Student: The target is small ribosomal subunit protein cS23 from Euglena stellata: MSSFILKFLWLEKSVAVGLDQKIGDRTTPVTEFFFWPQHDAWEEMKNFLEDKSWIDQSEVVILLNQITEVINYWQEKTELQKRDISHLTEKFPNVVFVGFD
The starting minibinder is: SRMEKVLERLKKLYKKYYGEDLTDKEKAVAKAFISSVEEQIGDDSMEDFTDKQLLEVFEQMMYLIVQWELENQ

Computed backbone of the complex, before any changes:
């Protein structure tokens, strides 16, 4: 059994997303980190996922929607508010924020 | 330089968490990696990453390089 796990670098002036795959007890990276807003992380992840025929399109849509939600939330905050990370795991329980634990 | 500060921090963290020194090849990869990430983060700086963020990004990059080499053998 395998599953995809989104992980994020939550920074003051950028946010990055990477994708891992969990197979049993092992988790391995599938992608590099794609950065926003200096680069278009959403578009880069979309292009990567659509290039991989072994990833179901329904999963691609789910993953991209989750990325949109996190990026929009990040974008809505001021630089000072981005330092307050205390509620992120509650708001996004299905993704990983690197360095929060 | 900023590059040197980030590389030195990475070397200390790697030693702290894994008990090992980076090889000369790993240092060269780390330098190329730092340059690539610095280009992608715009006005942020890798100096502002937490310790775990810096280690995670470096380890992920090293893993992906190995996977790329296996796919292109």
């Amino acid at each position: 059994m395998s599953s995809f796990i989104l992980k994020f670098l939550w920074l003051e002036k950028s946010v990055a997303v990477g994708l891992d795959q969990k197979i049993g007890d092992r988790t391995t990276p599938v992608t590099e980190f794609f950065f926003w807003p200096q680069h278009d992380a959403w578009e880069e992840m979309k292009n990567f996922l659509e290039d991989k025929s072994w990833i179901d399109q329904s999963e691609v849509v789910i993953l991209l929607n989750q990325i949109t939600e996190v990026i929009n939330y990040w974008q809505e905050k001021t630089e000072l508010q981005k330092r307050d990370i205390s509620h992120l795991t509650e708001k996004f329980p299905n993704v990983v924020f690197v360095g929060f634990d | 330089s900023r590059m040197e500060k980030v590389l030195e921090r990475l070397k200390k963290l790697y030693k702290k968490y894994y008990g090992e020194d980076l090889t000369d090849k790993e240092k060269a990869v780390a330098k190329a990696f730092i340059s690539s990430v610095e280009e992608q983060i715009g006005d942020d700086s890798m100096e502002d990453f937490t310790d775990k963020q810096l280690l995670e990004v470096f380890e992920q990059m090293m893993y992906l390089i190995v996977q790329w080499e296996l796919e292109n053998q």
Where do they meet?

Tutor: On target strands and loops, where hydrophobic Leu9, Pro29, Phe33, Phe35 and Val98 lie among charged Lys7, Asp20 and Glu32. All structures and outcomes here are computed, not measured. Substitutions are always in the binder, and their contact partners are the target's. The template is the best design so far.

Student: Take glycine 42 to asparagine and aspartate 44 to leucine in a loop, with glutamine 60 to lysine in helix 3. Gly42 grazes Gln38, Asp44 touches Leu11, Lys13 and Ser14, and Gln60 hydrogen-bonds to Lys7 and Thr31 while resting against Pro29 and Phe33. Does this variant show enhanced affinity?

Tutor: No, predicted affinity is comparable. Lys60 forms a salt bridge with Asp20, but Leu44 loses hydrogen bonds to Lys13 and Ser14, perhaps cancelling the gain.

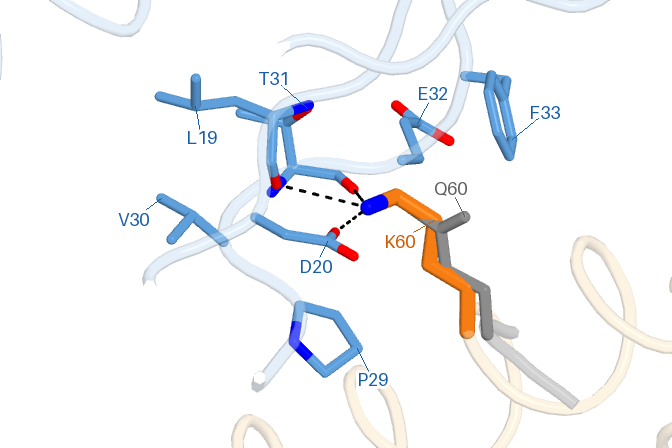
Glutamine 60 to lysine near target Asp20 and Thr31, with the old side chain gray, the new orange and target residues blue. Throughout, dashed lines are the polar contacts of just the one model drawn; the discussion ignores those that don't recur across predictions.

Student: Next are aspartate 43 to glutamine, in the loop against Lys13, and glutamine 60 to glutamate, beside Lys7. True or false: the binder no longer binds as well.

Tutor: False; it is predicted to bind just as well. Gln43 still touches Lys13. Glu60 takes over the Lys7 salt bridge from the binder's Glu56, along with its proximity to negative Asp20, probably an even trade.

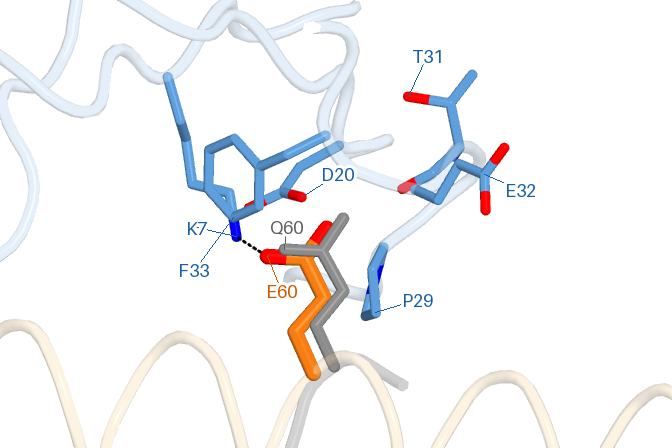
Glutamine 60 to glutamate, with target Lys7 and Asp20.

Student: In helix 3, Glu56 pairs with Lys7 and touches Val98, while Leu70 has no lasting contact. Any penalty from glutamate 56 to isoleucine with leucine 70 to isoleucine?

Tutor: None; it's a predicted bonus, and this becomes the template. Ile56 keeps the Val98 contact without the salt bridge. Removing a negative charge near Asp20 may help, though neither substitution is tested alone.

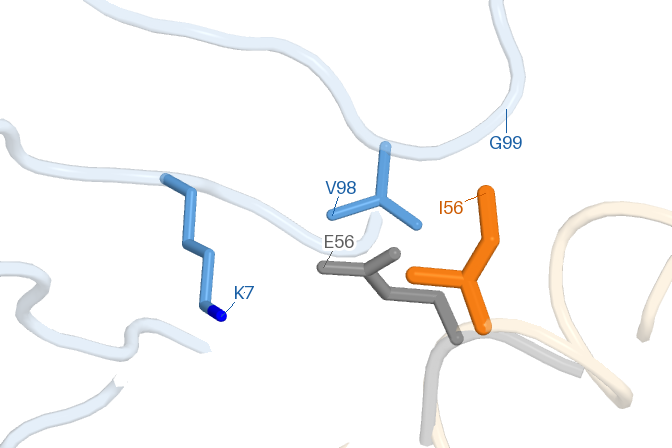
Glutamate 56 to isoleucine, with target Lys7 and Val98.

Student: Gln40 in helix 2 touches Phe35 and His39; in helix 3, Gln53 touches Leu9 and Val98, and Tyr63 touches Thr28 and Pro29. State whether combining glutamine 40 to leucine, glutamine 53 to glutamate and tyrosine 63 to tryptophan is favourable or unfavourable.

Tutor: Strongly unfavourable in the prediction. No reliable bound arrangement emerges, so contacts cannot explain why.

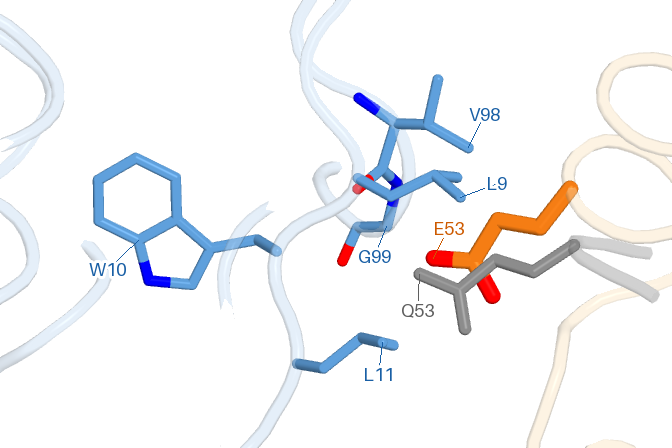
Glutamine 53 to glutamate, with target Leu9 and Val98.

Student: Ile41 in helix 2 lies against Ser14 and Phe35, and Gln60 still bonds to Lys7. Hypothetically, would isoleucine 41 to leucine with glutamine 60 to arginine make binding worse or better?

Tutor: Neither, as modelled. Leu41 stays on Phe35. Arg60 pairs with Asp20 and hydrogen-bonds to the backbones of Leu19 and Thr31, but nearby positive Lys7 may offset that.

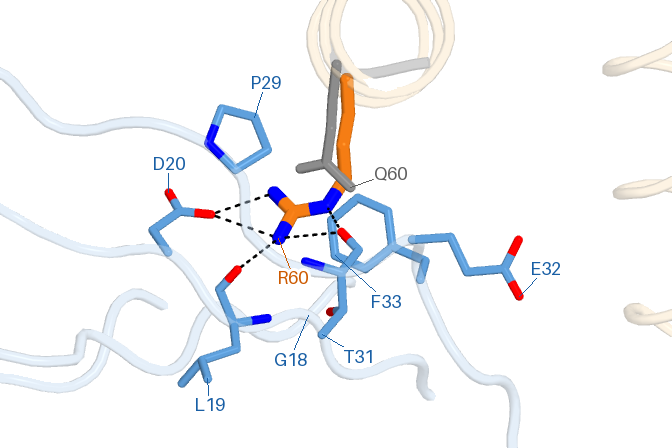
Glutamine 60 to arginine, with target Leu19, Asp20 and Thr31.

Student: I'm curious whether glutamine 60 to arginine holds the target more firmly alongside aspartate 24 to proline, off the interface in helix 2.

Tutor: No, about as firmly as the template, by prediction. Arg60 makes the same contacts, presumably with the same trade-off, and Pro24 adds none.

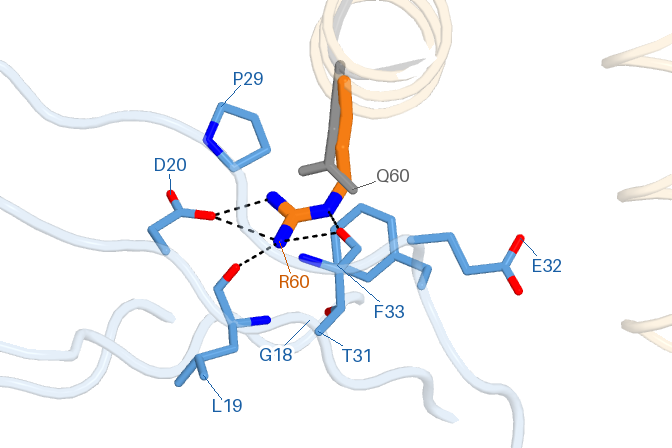
Glutamine 60 to arginine, with target Gly18, Asp20 and Phe33.

Student: Lys52 in helix 3 touches Gly99 and Asp101. Does lysine 52 to asparagine, with isoleucine 41 to leucine beside Phe35, enhance affinity?

Tutor: No, computed affinity is comparable. Asn52 hydrogen-bonds to Asp101 and Leu41 meets Phe35 and Gln38, apparently adequate replacements.

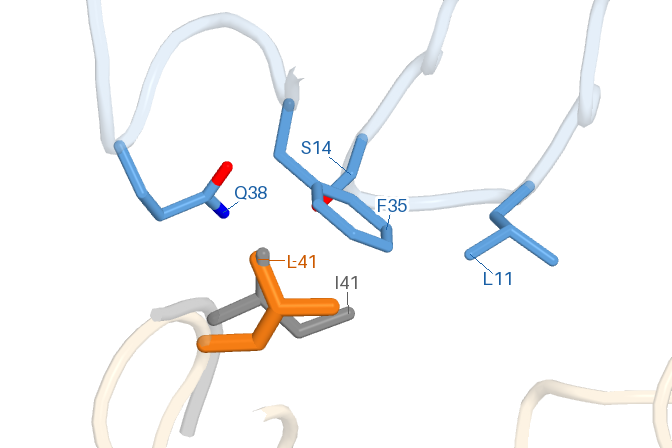
Isoleucine 41 to leucine, with target Phe35 and Gln38.

Student: Consider glutamine 40 to threonine and isoleucine 41 to asparagine, both on Phe35, plus tyrosine 63 to methionine, on Thr28 and Pro29. True or false: binding falls below the template's.

Tutor: True, it is expected to bind less well. Those contacts persist, and Asn41 adds hydrogen bonds to Ser14 and Gln38. Losing hydrophobic cover on Phe35, or the ring against Pro29, might be responsible.

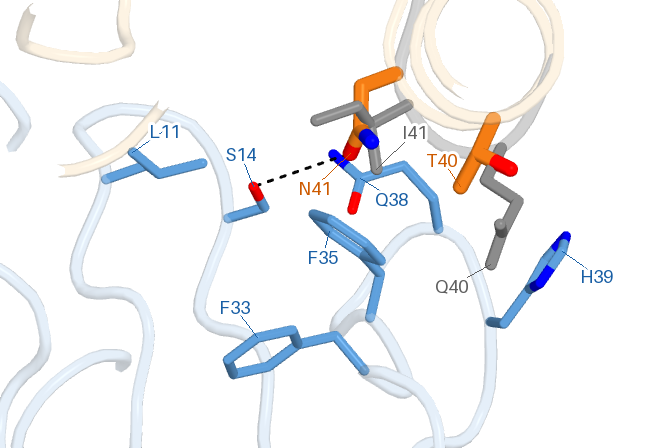
Isoleucine 41 to asparagine and glutamine 40 to threonine, with target Ser14, Phe35 and Gln38.

Student: Any penalty from lysine 52 to histidine, beside Asp101, with glutamine 60 to glycine, amid Lys7, Pro29, Thr31 and Phe33?

Tutor: Yes, a predicted penalty. His52 shifts to Val98, and Gly60 only brushes Pro29. Glycine gives up hydrogen bonds and packing and tends to destabilize helices, a plausible cause, although His52 may contribute.

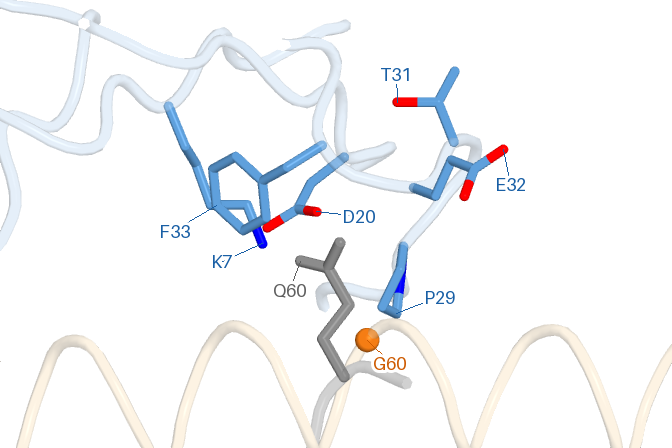
Glutamine 60 to glycine, with target Lys7, Pro29 and Phe33.

Student: Val29 in helix 2 lacks stable contacts, Ile56 touches Val98, and Val57 touches Leu9 and Phe33. Is valine 29 to isoleucine, with isoleucine 56 to glutamate and valine 57 to leucine, favourable or unfavourable?

Tutor: Neither; the prediction looks neutral. Their packing partners are unchanged, and Glu56 sits near negative Asp101. Glutamate returns without evident cost, which cautions against crediting Ile56 alone earlier.

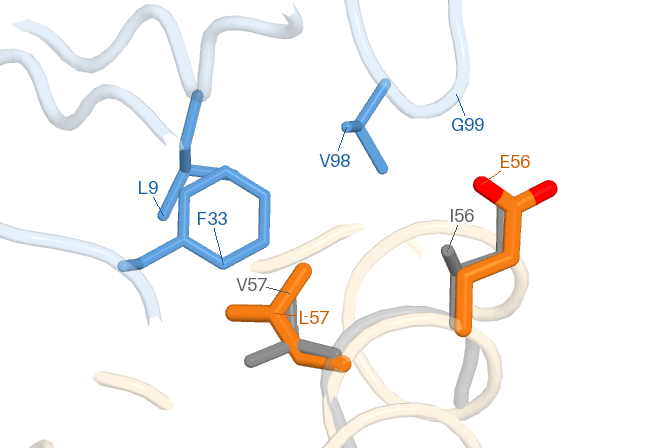
Valine 57 to leucine and isoleucine 56 to glutamate, with target Leu9, Phe33 and Val98.

Student: Would glutamine 60 to methionine, tyrosine 63 to glycine and leucine 64 to glutamine make binding worse or better? All three originals touch Pro29 from helix 3.

Tutor: Far worse, as modelled. Met60 keeps packing but loses its hydrogen bonds, Gly63 loses contact, and Gln64 leaves Pro29 and bonds to the Val30 backbone. Uncovering Pro29 is a likely contributor.

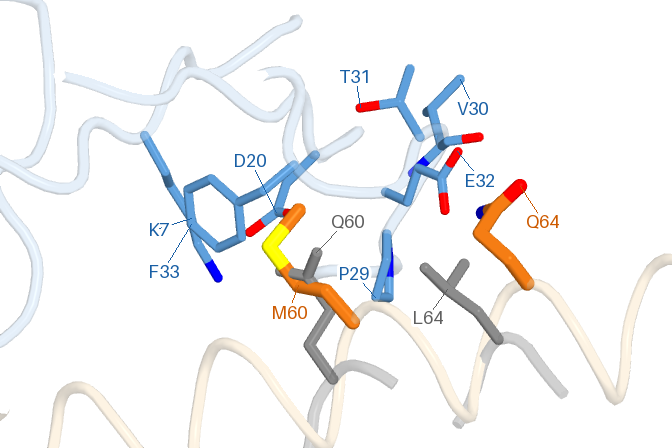
Glutamine 60 to methionine and leucine 64 to glutamine, with target Pro29, Val30 and Phe33.

Student: I'm curious about valine 57 to alanine, at the Leu9 and Phe33 contact, with isoleucine 41 to leucine by Phe35 and glutamine 60 to arginine by Lys7. Is the target bound more firmly?

Tutor: Yes, far more firmly by prediction, and this becomes the template. Ala57 touches only Phe33, Leu41 meets Phe35 and Gln38, and Arg60 again bonds to Asp20, Leu19 and Thr31. The other two substitutions look neutral as a pair, so alanine makes the difference in this setting. Its small size may let helix 3 settle more snugly, though the contacts don't establish that.

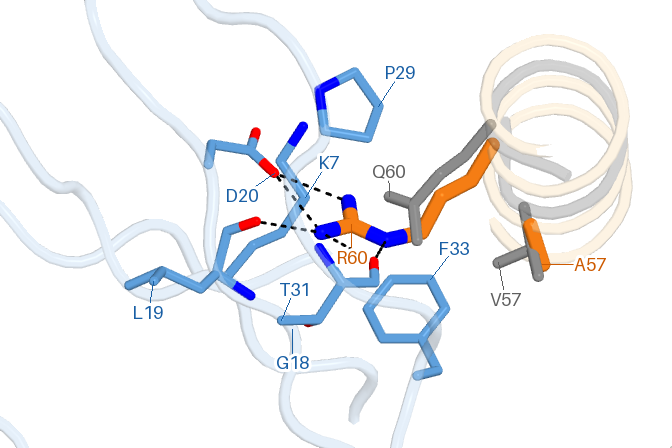
Glutamine 60 to arginine and valine 57 to alanine, with target Asp20 and Phe33.

Student: Gln40 now touches only His39, and Ile65 in helix 3 has no persistent partner. Does glutamine 40 to lysine with isoleucine 65 to valine enhance affinity?

Tutor: Yes, predicted affinity is enhanced, and both carry forward. Lys40 forms a salt bridge with Glu32 and lies against Phe35 and His39. That seems the likelier cause, though Val65, still out of contact, could act indirectly.

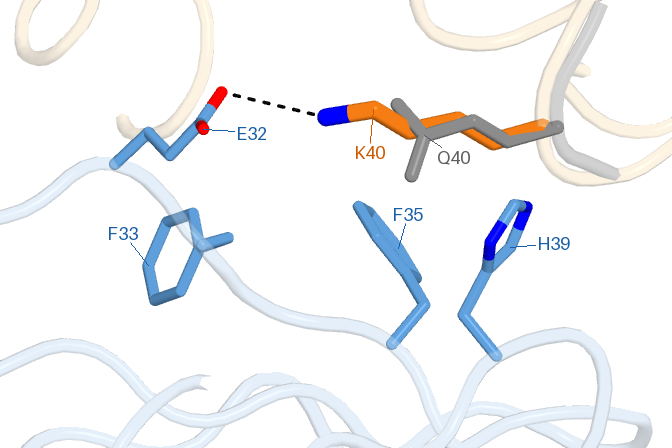
Glutamine 40 to lysine, with target Glu32, Phe35 and His39.

Student: Take glutamate 8 to lysine in helix 1 and methionine 62 to alanine in helix 3, both off the interface. True or false: binding suffers.

Tutor: False; computed binding is about the same, probably because neither new residue engages the target.

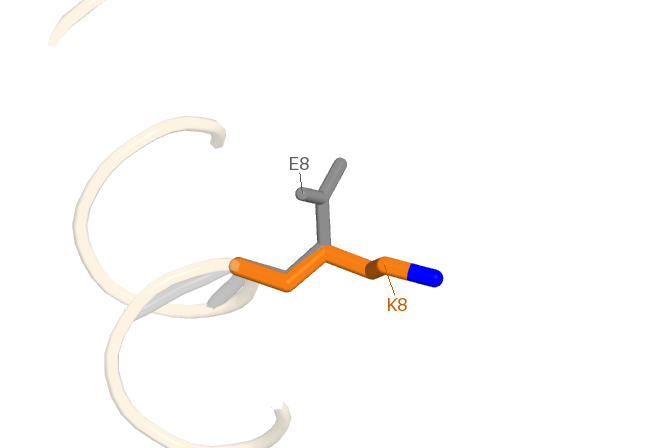
Glutamate 8 to lysine, with no target residue close enough to show.

Student: Which design is best overall?

Tutor: The one carrying Lys40, Leu41, Ile56, Ala57, Arg60, Val65 and Ile70, predicted to bind far better than the start: SRMEKVLERLKKLYKKYYGEDLTDKEKAVAKAFISSVEEKLGDDSMEDFTDKQLLIAFERMMYLVVQWEIENQ

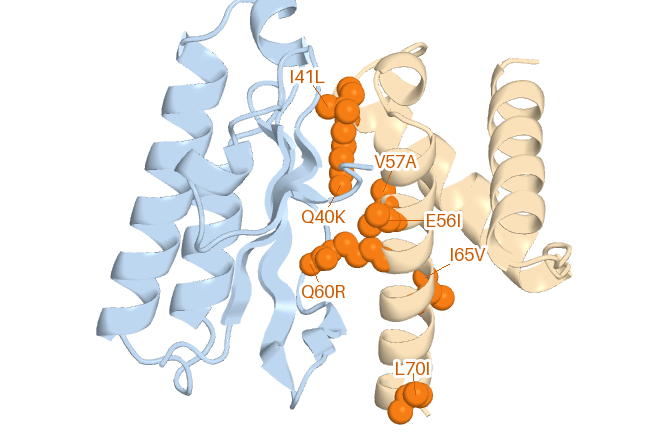
The final complex, with the target pale blue, the binder pale orange and side chains that differ from the start as orange spheres.

Student: So what does this target want from a binder?

Tutor: The predictions favor a long positive side chain at binder position 60, reaching Asp20 and the nearby backbone, together with a small one at 57 against Phe33. They also favor lysine at 40 near Glu32, and hydrophobic residues at 41 on Phe35, at 49 on Leu9 and Leu11, and, less certainly, at 56 on Val98. Keep the binder's Tyr63 and Leu64 over Pro29. Avoid glycine at 60 or 63, polar residues at 41 or 64, and the combination of Leu40, Glu53 and Trp63, remembering that each warning comes from substitutions made together.